The target was the RVT_3 domain-containing protein from Cephalotus follicularis.

Target sequence: MPGEGKLNYDGAVYRNGSCSEAGWVFRDCEDVFIAATNLRIVPQKDPPTTEALAIYYGILRGKRRGYHCLIVESDAWVIVEAIKNSDPCAAAYGNIIDDIRELKMEFEICVFRYISKEDNNLAHITTSFVKESIVE

Starting binder sequence: DSSNLEKILKKIKEVVKSFADKGFARKPFKLQSENGNTFELTVELRRNKDDNEYLISIEFENESGSFSDDEDVKKLLKFLLDKLLKLL

Predicted starting complex, target first:
């Protein structure tokens, strides 16, 4: 259906790295590949903050692509649970979770689903690139 | 594809200069692979309002649905990102 999309995302933090990396893949409702994005965030953030930012920027890109309905698939169940849970998040990424919740409300439908790492393969590839050359 | 890549690399150096001057740069490129598949590559650099934080993004968009096989997408992503991220 028009205006419907599926977002797979991933985040990565490398030991001794200078940045966080995020990756996301958009597909339409027929699973046809639409777009893939690598994002580097400088300076490096901790792993849960990186995952939260990957979701936030991925969903924001989906909004800008014009999706009204978005299925967000994630293998990072801790962050997905934080988004679904209404309890305040005291962790460093709590403000990002709040931003995700607000952005989610701008869609007619925005649903979070768990998937296996094996099913999230293209997002992992999109995230995992040359690390040692990423110096500001 | 390699001659087109060198042309893109030169233009990416211009994007980096614009970012250094203005704190933002964005450049899309419409490309065709050797197989005839079309895609759009967009490079964006942005400094966030949170001092000392900046974002570098590389987006690949499937023009006209040319890419139908995930393995072809994976090959393209690996090749292009390996070359492009070394410049950024």
């Amino acid at each position: 259906m028009p205006g419907e999309g599926k977002l797979n995302y991933d985040g990565a933090v490398y030991r001794n790295g200078s940045c966080s990396e995020a990756g996301w893949v958009f597909r339409d409702c027929e699973d046809v590949f639409i777009a893939a994005t690598n994002l580097r965030i400088v300076p490096q953030k901790d792993p849960p903050t990186t995952e939260a930012l990957a979701i936030y920027y991925g969903i924001l890109r989906g909004k800008r692509r014009g999706y009204h309905c978005l299925i967000v698939e994630s293998d990072a169940w801790v962050i997905v649970e934080a988004i679904k849970n209404s309890d305040p998040c005291a962790a460093a990424y709590g403000n990002i979770i709040d931003d995700i919740r607000e952005l989610k409300m701008e869609f007619e439908i925005c649903v979070f689903r768990y998937i296996s790492k094996e099913d999230n393969n293209l997002a992992h590839i999109t995230t995992s690139f040359v690390k040692e050359s990423i110096v500001e | 594809d390699s001659s087109n890549l060198e042309k893109i690399l030169k233009k990416i150096k211009e994007v980096v200069k614009s970012f250094a001057d203005k704190g933002f740069a964005r450049k899309p490129f419409k490309l065709q692979s050797e197989n005839g598949n079309t895609f759009e590559l967009t490079v964006e650099l942005r400094r966030n309002k949170d001092d000392n934080e900046y974002l570098i993004s590389i987006e690949f968009e499937n023009e006209s649905g040319s890419f139908s096989d995930d393995e072809d997408v994976k090959k393209l992503l690996k090749f292009l990102l390996d070359k492009l991220l070394k410049l950024l």

All structures and binding effects described here were computed, and none was measured.

## Trial 1: E53R, L55I, N62H

These substitutions in the binder's third strand, which paired with a target strand, reduced predicted binding. R53 lost the glutamate's salt bridge to target K45 and its contact with P43. I55 kept target L39 but lost I41 and Y57, while H62 gave up packing against target I34 and a hydrogen bond to the F33 backbone. Any of these losses could have contributed.

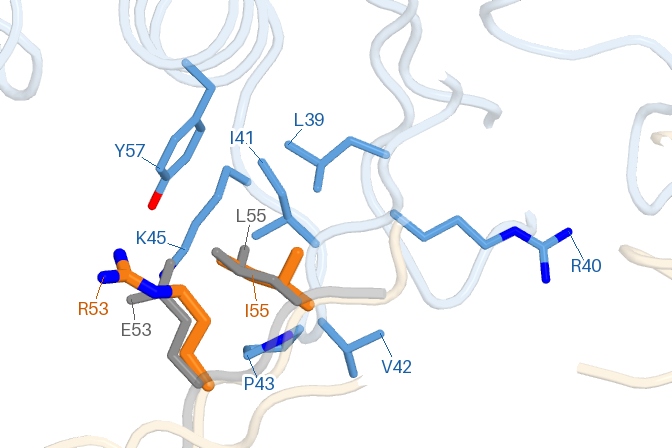
E53R and L55I near target L39, I41, K45 and Y57, with old side chains in gray, new ones in orange and target residues in blue. Only one of the repeated predictions is pictured each time, with dashes for its possible hydrogen bonds; the text goes by what most predictions agree on, which may be fewer bonds.

## Trial 2: L85K, L88K

The variant with two lysines near the binder's C-terminus was predicted to bind worse. L85, in the second helix, had rested against target R40 and F129 and made a backbone hydrogen bond to R40. K85 only grazed the target, and K88 made no lasting contact. Positive charge may be a poor replacement for leucine beside an arginine.

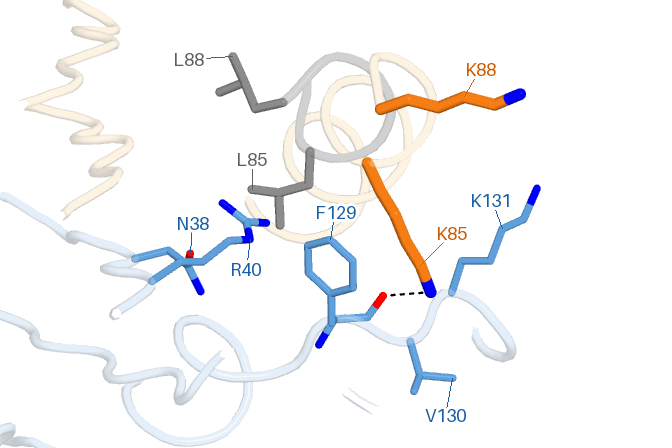
L85K and L88K near target R40 and F129.

## Trial 3: F60I, N62K

Predicted binding was essentially unchanged by this pair. I60 preserved the backbone hydrogen bond to target A36. K62 retained backbone pairing with target I34 but lost the same contacts as H62, so those were either dispensable here or offset by F60I.

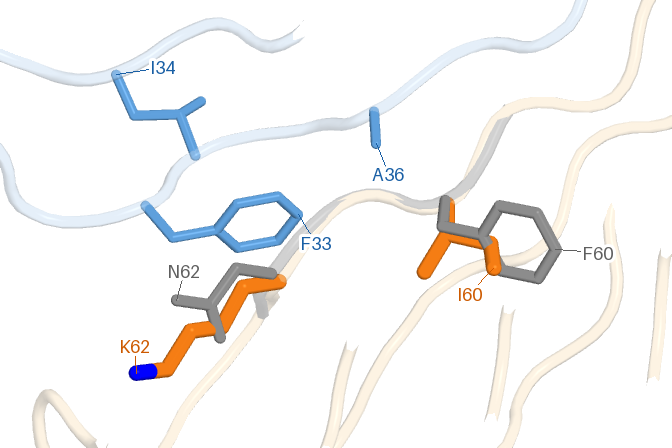
N62K and F60I with target F33, I34 and A36.

## Trial 4: L55V, L88W

The calculation disfavored these substitutions. V55 touched the same target residues as leucine (L39, I41 and Y57), and the terminal W88 added packing against target R40. The contacts did not explain the decline.

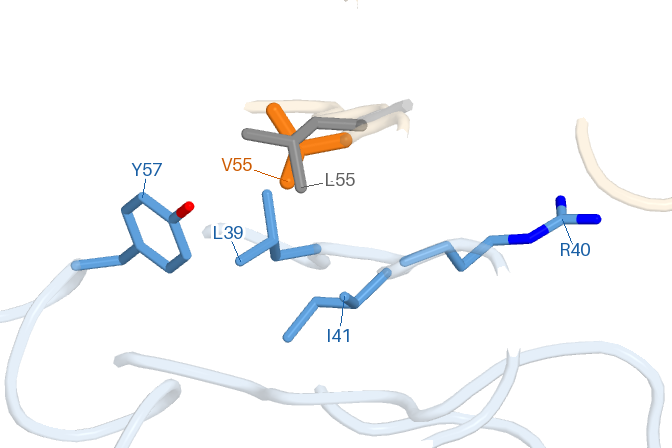
L55V with target L39, I41 and Y57.

## Trial 5: L55H, I56A, K83R

This combination was expected to enhance affinity and became the current lead. H55 retained contact with target L39, I41 and Y57, offering a flat, more polar ring in place of leucine. A56 kept the backbone hydrogen bond to target R40 but lost the packing against it, and R83, in the second helix, had no persistent target contact. Binder S57 gained contact with target L39, while L81 and L85 lost some packing. No single substitution could be credited.

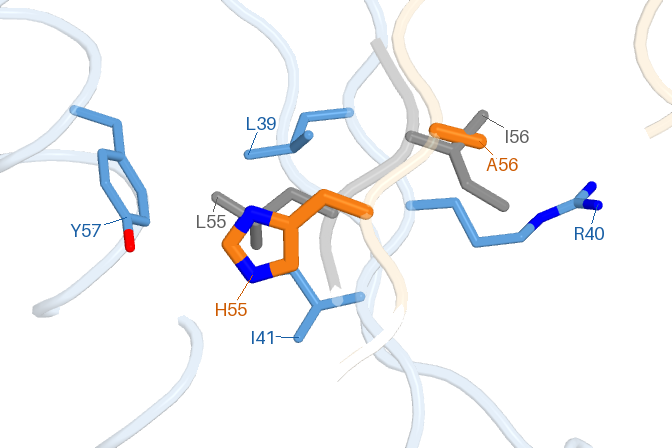
L55H and I56A with target L39, R40, I41 and Y57.

## Trial 6: A56Y, I58L, F60T

Predicted affinity was far lower with these three strand substitutions, and the complex could not be modelled reliably. The original residues had formed backbone hydrogen bonds with target R40, N38 and A36, respectively. Alternate residues point to the same face of a strand, so changing all three may have disturbed the packing that supported this pairing.

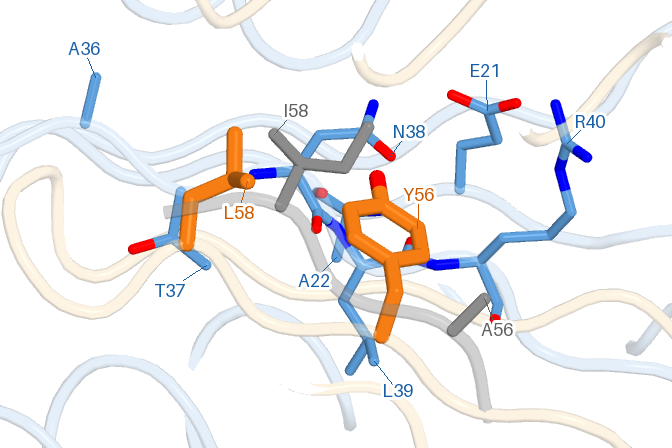
A56Y and I58L, laid onto the earlier design's pose, near target A36, N38 and R40.

## Trial 7: E59H, F67Y

These two substitutions improved predicted binding and were carried forward. H59, in the pairing strand, kept a hydrogen bond to target T37 but lost the glutamate's packing there and its salt bridges to target R61 and R65. Loop residue Y67, like phenylalanine, only brushed target V32 and F33. The contacts did not account for the gain, though the salt bridges from position 59 were evidently not essential.

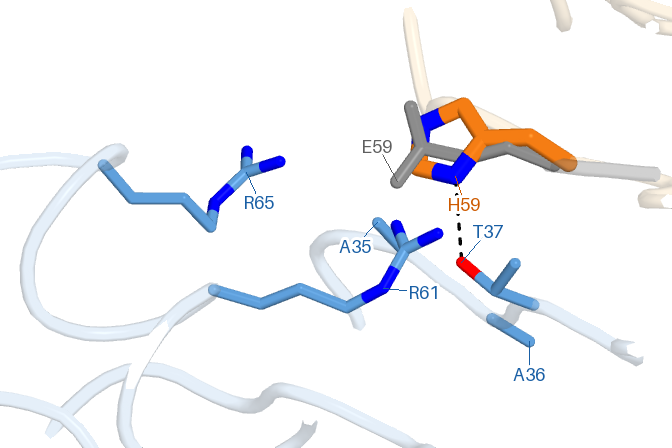
E59H with target T37, R61 and R65.

## Trial 8: E53D, A56T, E61R

This variant was predicted to bind worse than the current lead. D53 preserved the salt bridge to target K45, and T56 the backbone bond to target R40. Arginine at binder position 61, further along the strand, lay against target A35 but lost the salt bridge to R65. That charge reversal was a plausible cause, although binder F39 and L77 also lost packing.

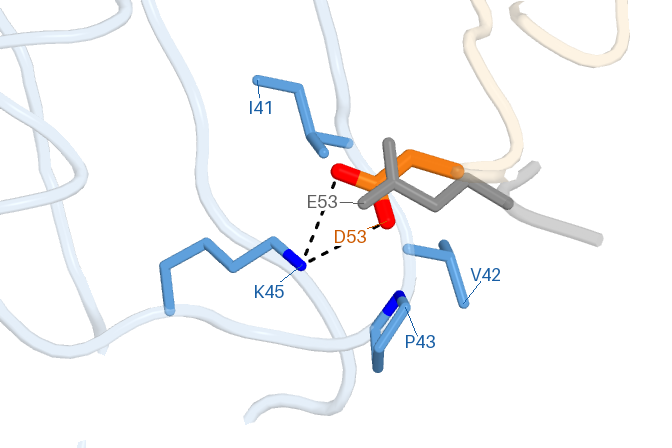
E53D with target I41, P43 and K45.

## Trial 9: E61F, N62Q

Predicted affinity was lower for this pair. F61 exchanged the salt bridge to target R65 for packing against I34 and R65. The longer Q62 lost the hydrogen bond to the target F33 backbone and the packing against I34. The added aromatic contact apparently did not make up for these losses.

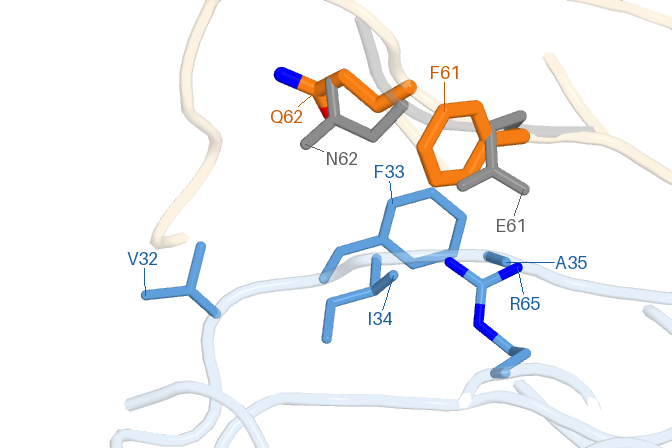
N62Q and E61F with target F33, I34 and R65.

## Trial 10: E61K, Y67W

The calculation strongly disfavored this variant. K61 placed a positive charge near target R65, removing the salt bridge, and W67 made only marginal contact with target F33. Binder F39 also lost its contact with F33, and L85 its backbone bond to target R40. Charge repulsion may have contributed.

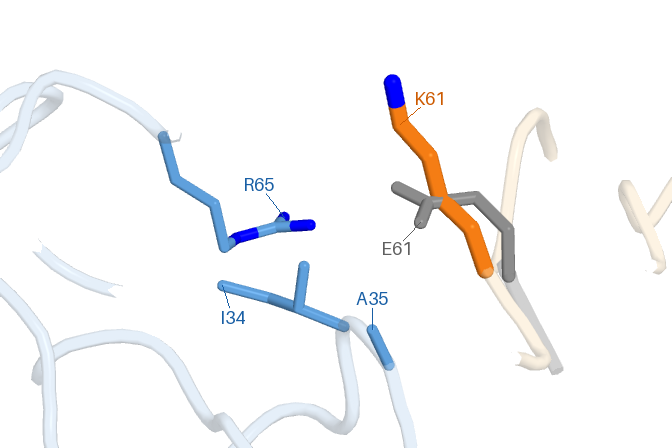
E61K with target I34, A35 and R65.

## Trial 11: E61A, N62Q, V73S

Together, these substitutions were expected to reduce affinity sharply. A61 could not form the salt bridge to target R65, and Q62 lost the same contacts as in trial 9. In the second helix, the small, polar S73 lost valine's packing against target F33, and binder F39 lost that contact too. Weaker coverage of this aromatic side chain probably compounded the missing charge pair.

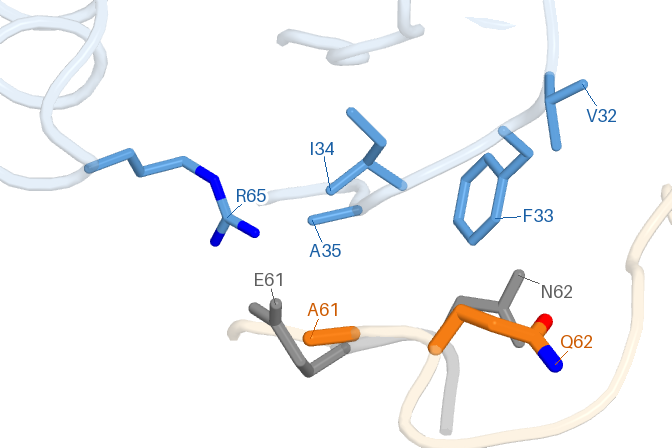
N62Q and E61A with target F33, I34 and R65.

## Trial 12: E61R, S66N

Predicted binding was greatly reduced, and no dependable binding arrangement emerged. Loop residue S66 had only skimmed target V32, whereas E61 had paired with target R65. Charge reversal was again a suspect, but E61R had accompanied a smaller decline in trial 8, so the other substitutions probably mattered too.

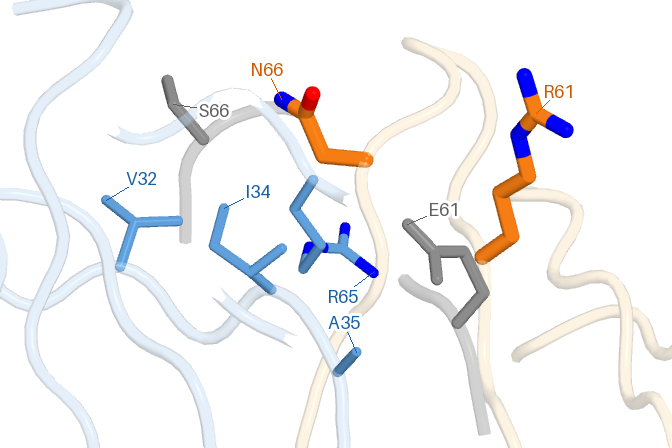
E61R and S66N, laid onto the earlier design's pose, near target V32 and R65.

## Trial 13: S68N, L81Y

The resulting design was predicted to bind worse. N68 remained a peripheral loop residue near target V32 and F33. In the second helix, Y81 kept contact with target T126 and also reached F129. The contacts gave no clear reason for the decline.

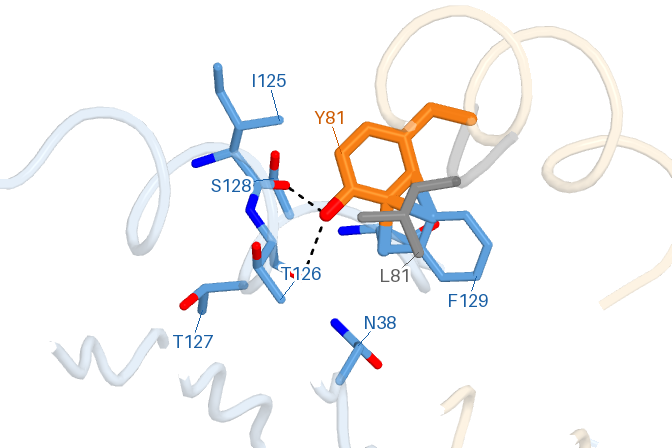
L81Y with target N38, T126 and F129.

## Trial 14: S57T, F60I

The calculation favored this pair, which became the current lead. T57, like serine, touched target T37, N38 and L39 only lightly, and now also brushed R61. I60 kept the backbone bond to target A36, while binder K78 and L81 regained packing against target I125 and N38, respectively. Both new residues are beta-branched, which suits a strand and may have steadied the pairing. F60I had given no net gain alongside N62K in trial 3, so its own contribution remained uncertain.

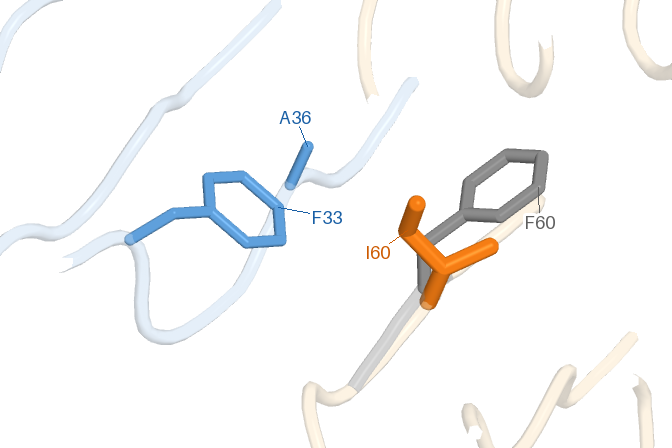
F60I with target F33 and A36.

## Trial 15: H55L, I60N, V73M

These substitutions lowered predicted affinity, and the binder moved on the target. L55 now contacted target W24, T37 and L39, and M73 kept target F33 but lost L122. Binder A56 paired with target N38 instead of R40, and N60 with I34 instead of A36, suggesting that the strand had slipped by two residues. The salt bridge from binder E53 to target K45 and the backbone bond from Y54 to V42 were lost.

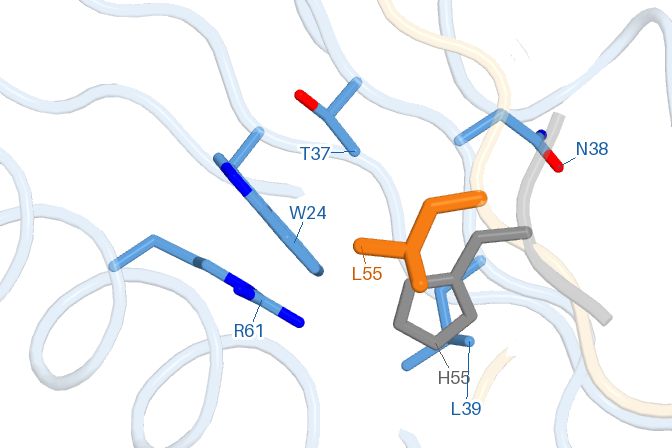
H55L, with the old binder laid onto the new pose, near target W24, T37 and L39.

## Trial 16: E61D, L77A

This variant was predicted to bind far worse, and it too shifted position. D61 retained the salt bridge to target R65. L77, in the second helix, had packed against target A36 and L122, whereas A77 contacted F129, and binder D70 lost its salt bridge to target R27. Removing the leucine may have unseated the helix, although the shorter D61 could also have contributed.

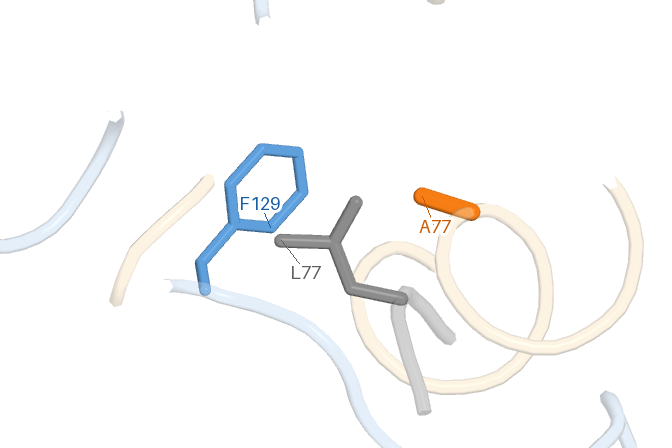
L77A, with the old binder laid onto the new pose, near target F129.

## Trial 17: E61W, L85A

Predicted binding was reduced by this pair. W61, like F61 earlier, lay against target I34 and R65 without a salt bridge. A85 made a backbone hydrogen bond to target R40 but lost leucine's packing there. Either loss could have contributed.

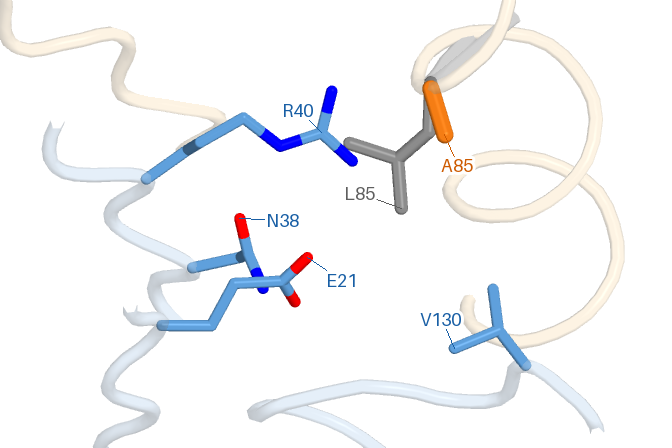
L85A with target N38 and R40.

## Final design and target preferences

The best design came from trial 14 and carried L55H, I56A, S57T, E59H, F60I, F67Y and K83R. It was predicted to bind far better than the starting design, with a confidently modelled interface.

Final binder sequence: DSSNLEKILKKIKEVVKSFADKGFARKPFKLQSENGNTFELTVELRRNKDDNEYHATIHIENESGSYSDDEDVKKLLKFLLDRLLKLL

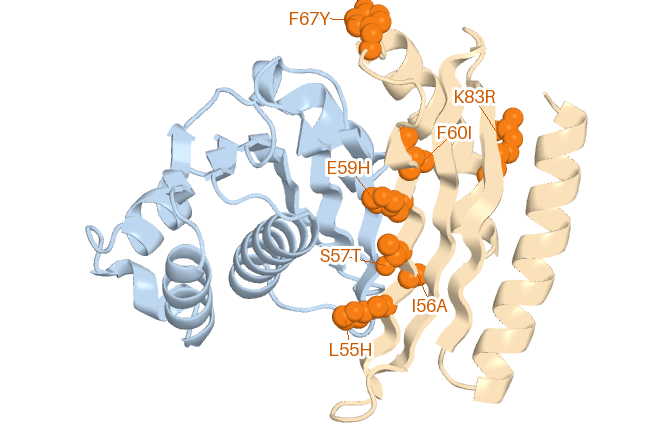
The final complex, with the target in pale blue, the binder in pale orange and side chains that differ from the start as orange spheres.

The predictions favored a binder strand whose positions 54, 56, 58, 60 and 62 paired through the backbone with target V42, R40, N38, A36 and I34. The best arrangement had a small residue at 56, beta-branched residues at 57, 58 and 60, and histidines at 55 and 59 against target L39/I41/Y57 and T37, respectively. Binder N62 added a hydrogen bond to the target F33 backbone, and acidic E53, E61 and D70 met target K45, R65 and R27. Along the helix, aliphatic V73, L77, L81 and L85 covered target F33, A36, N38, R40, L122 and T126, while K74 and K78 lay against I125.

The calculation disfavored every variant that replaced binder E61, as well as those with small or polar residues at 73, 77 or 85, or positive charge at 53. Added aromatic bulk at 56, 61, 81 or 88 appeared only in disfavored designs. Because every trial combined substitutions, these predicted preferences are less certain for any single position than for the combinations tested.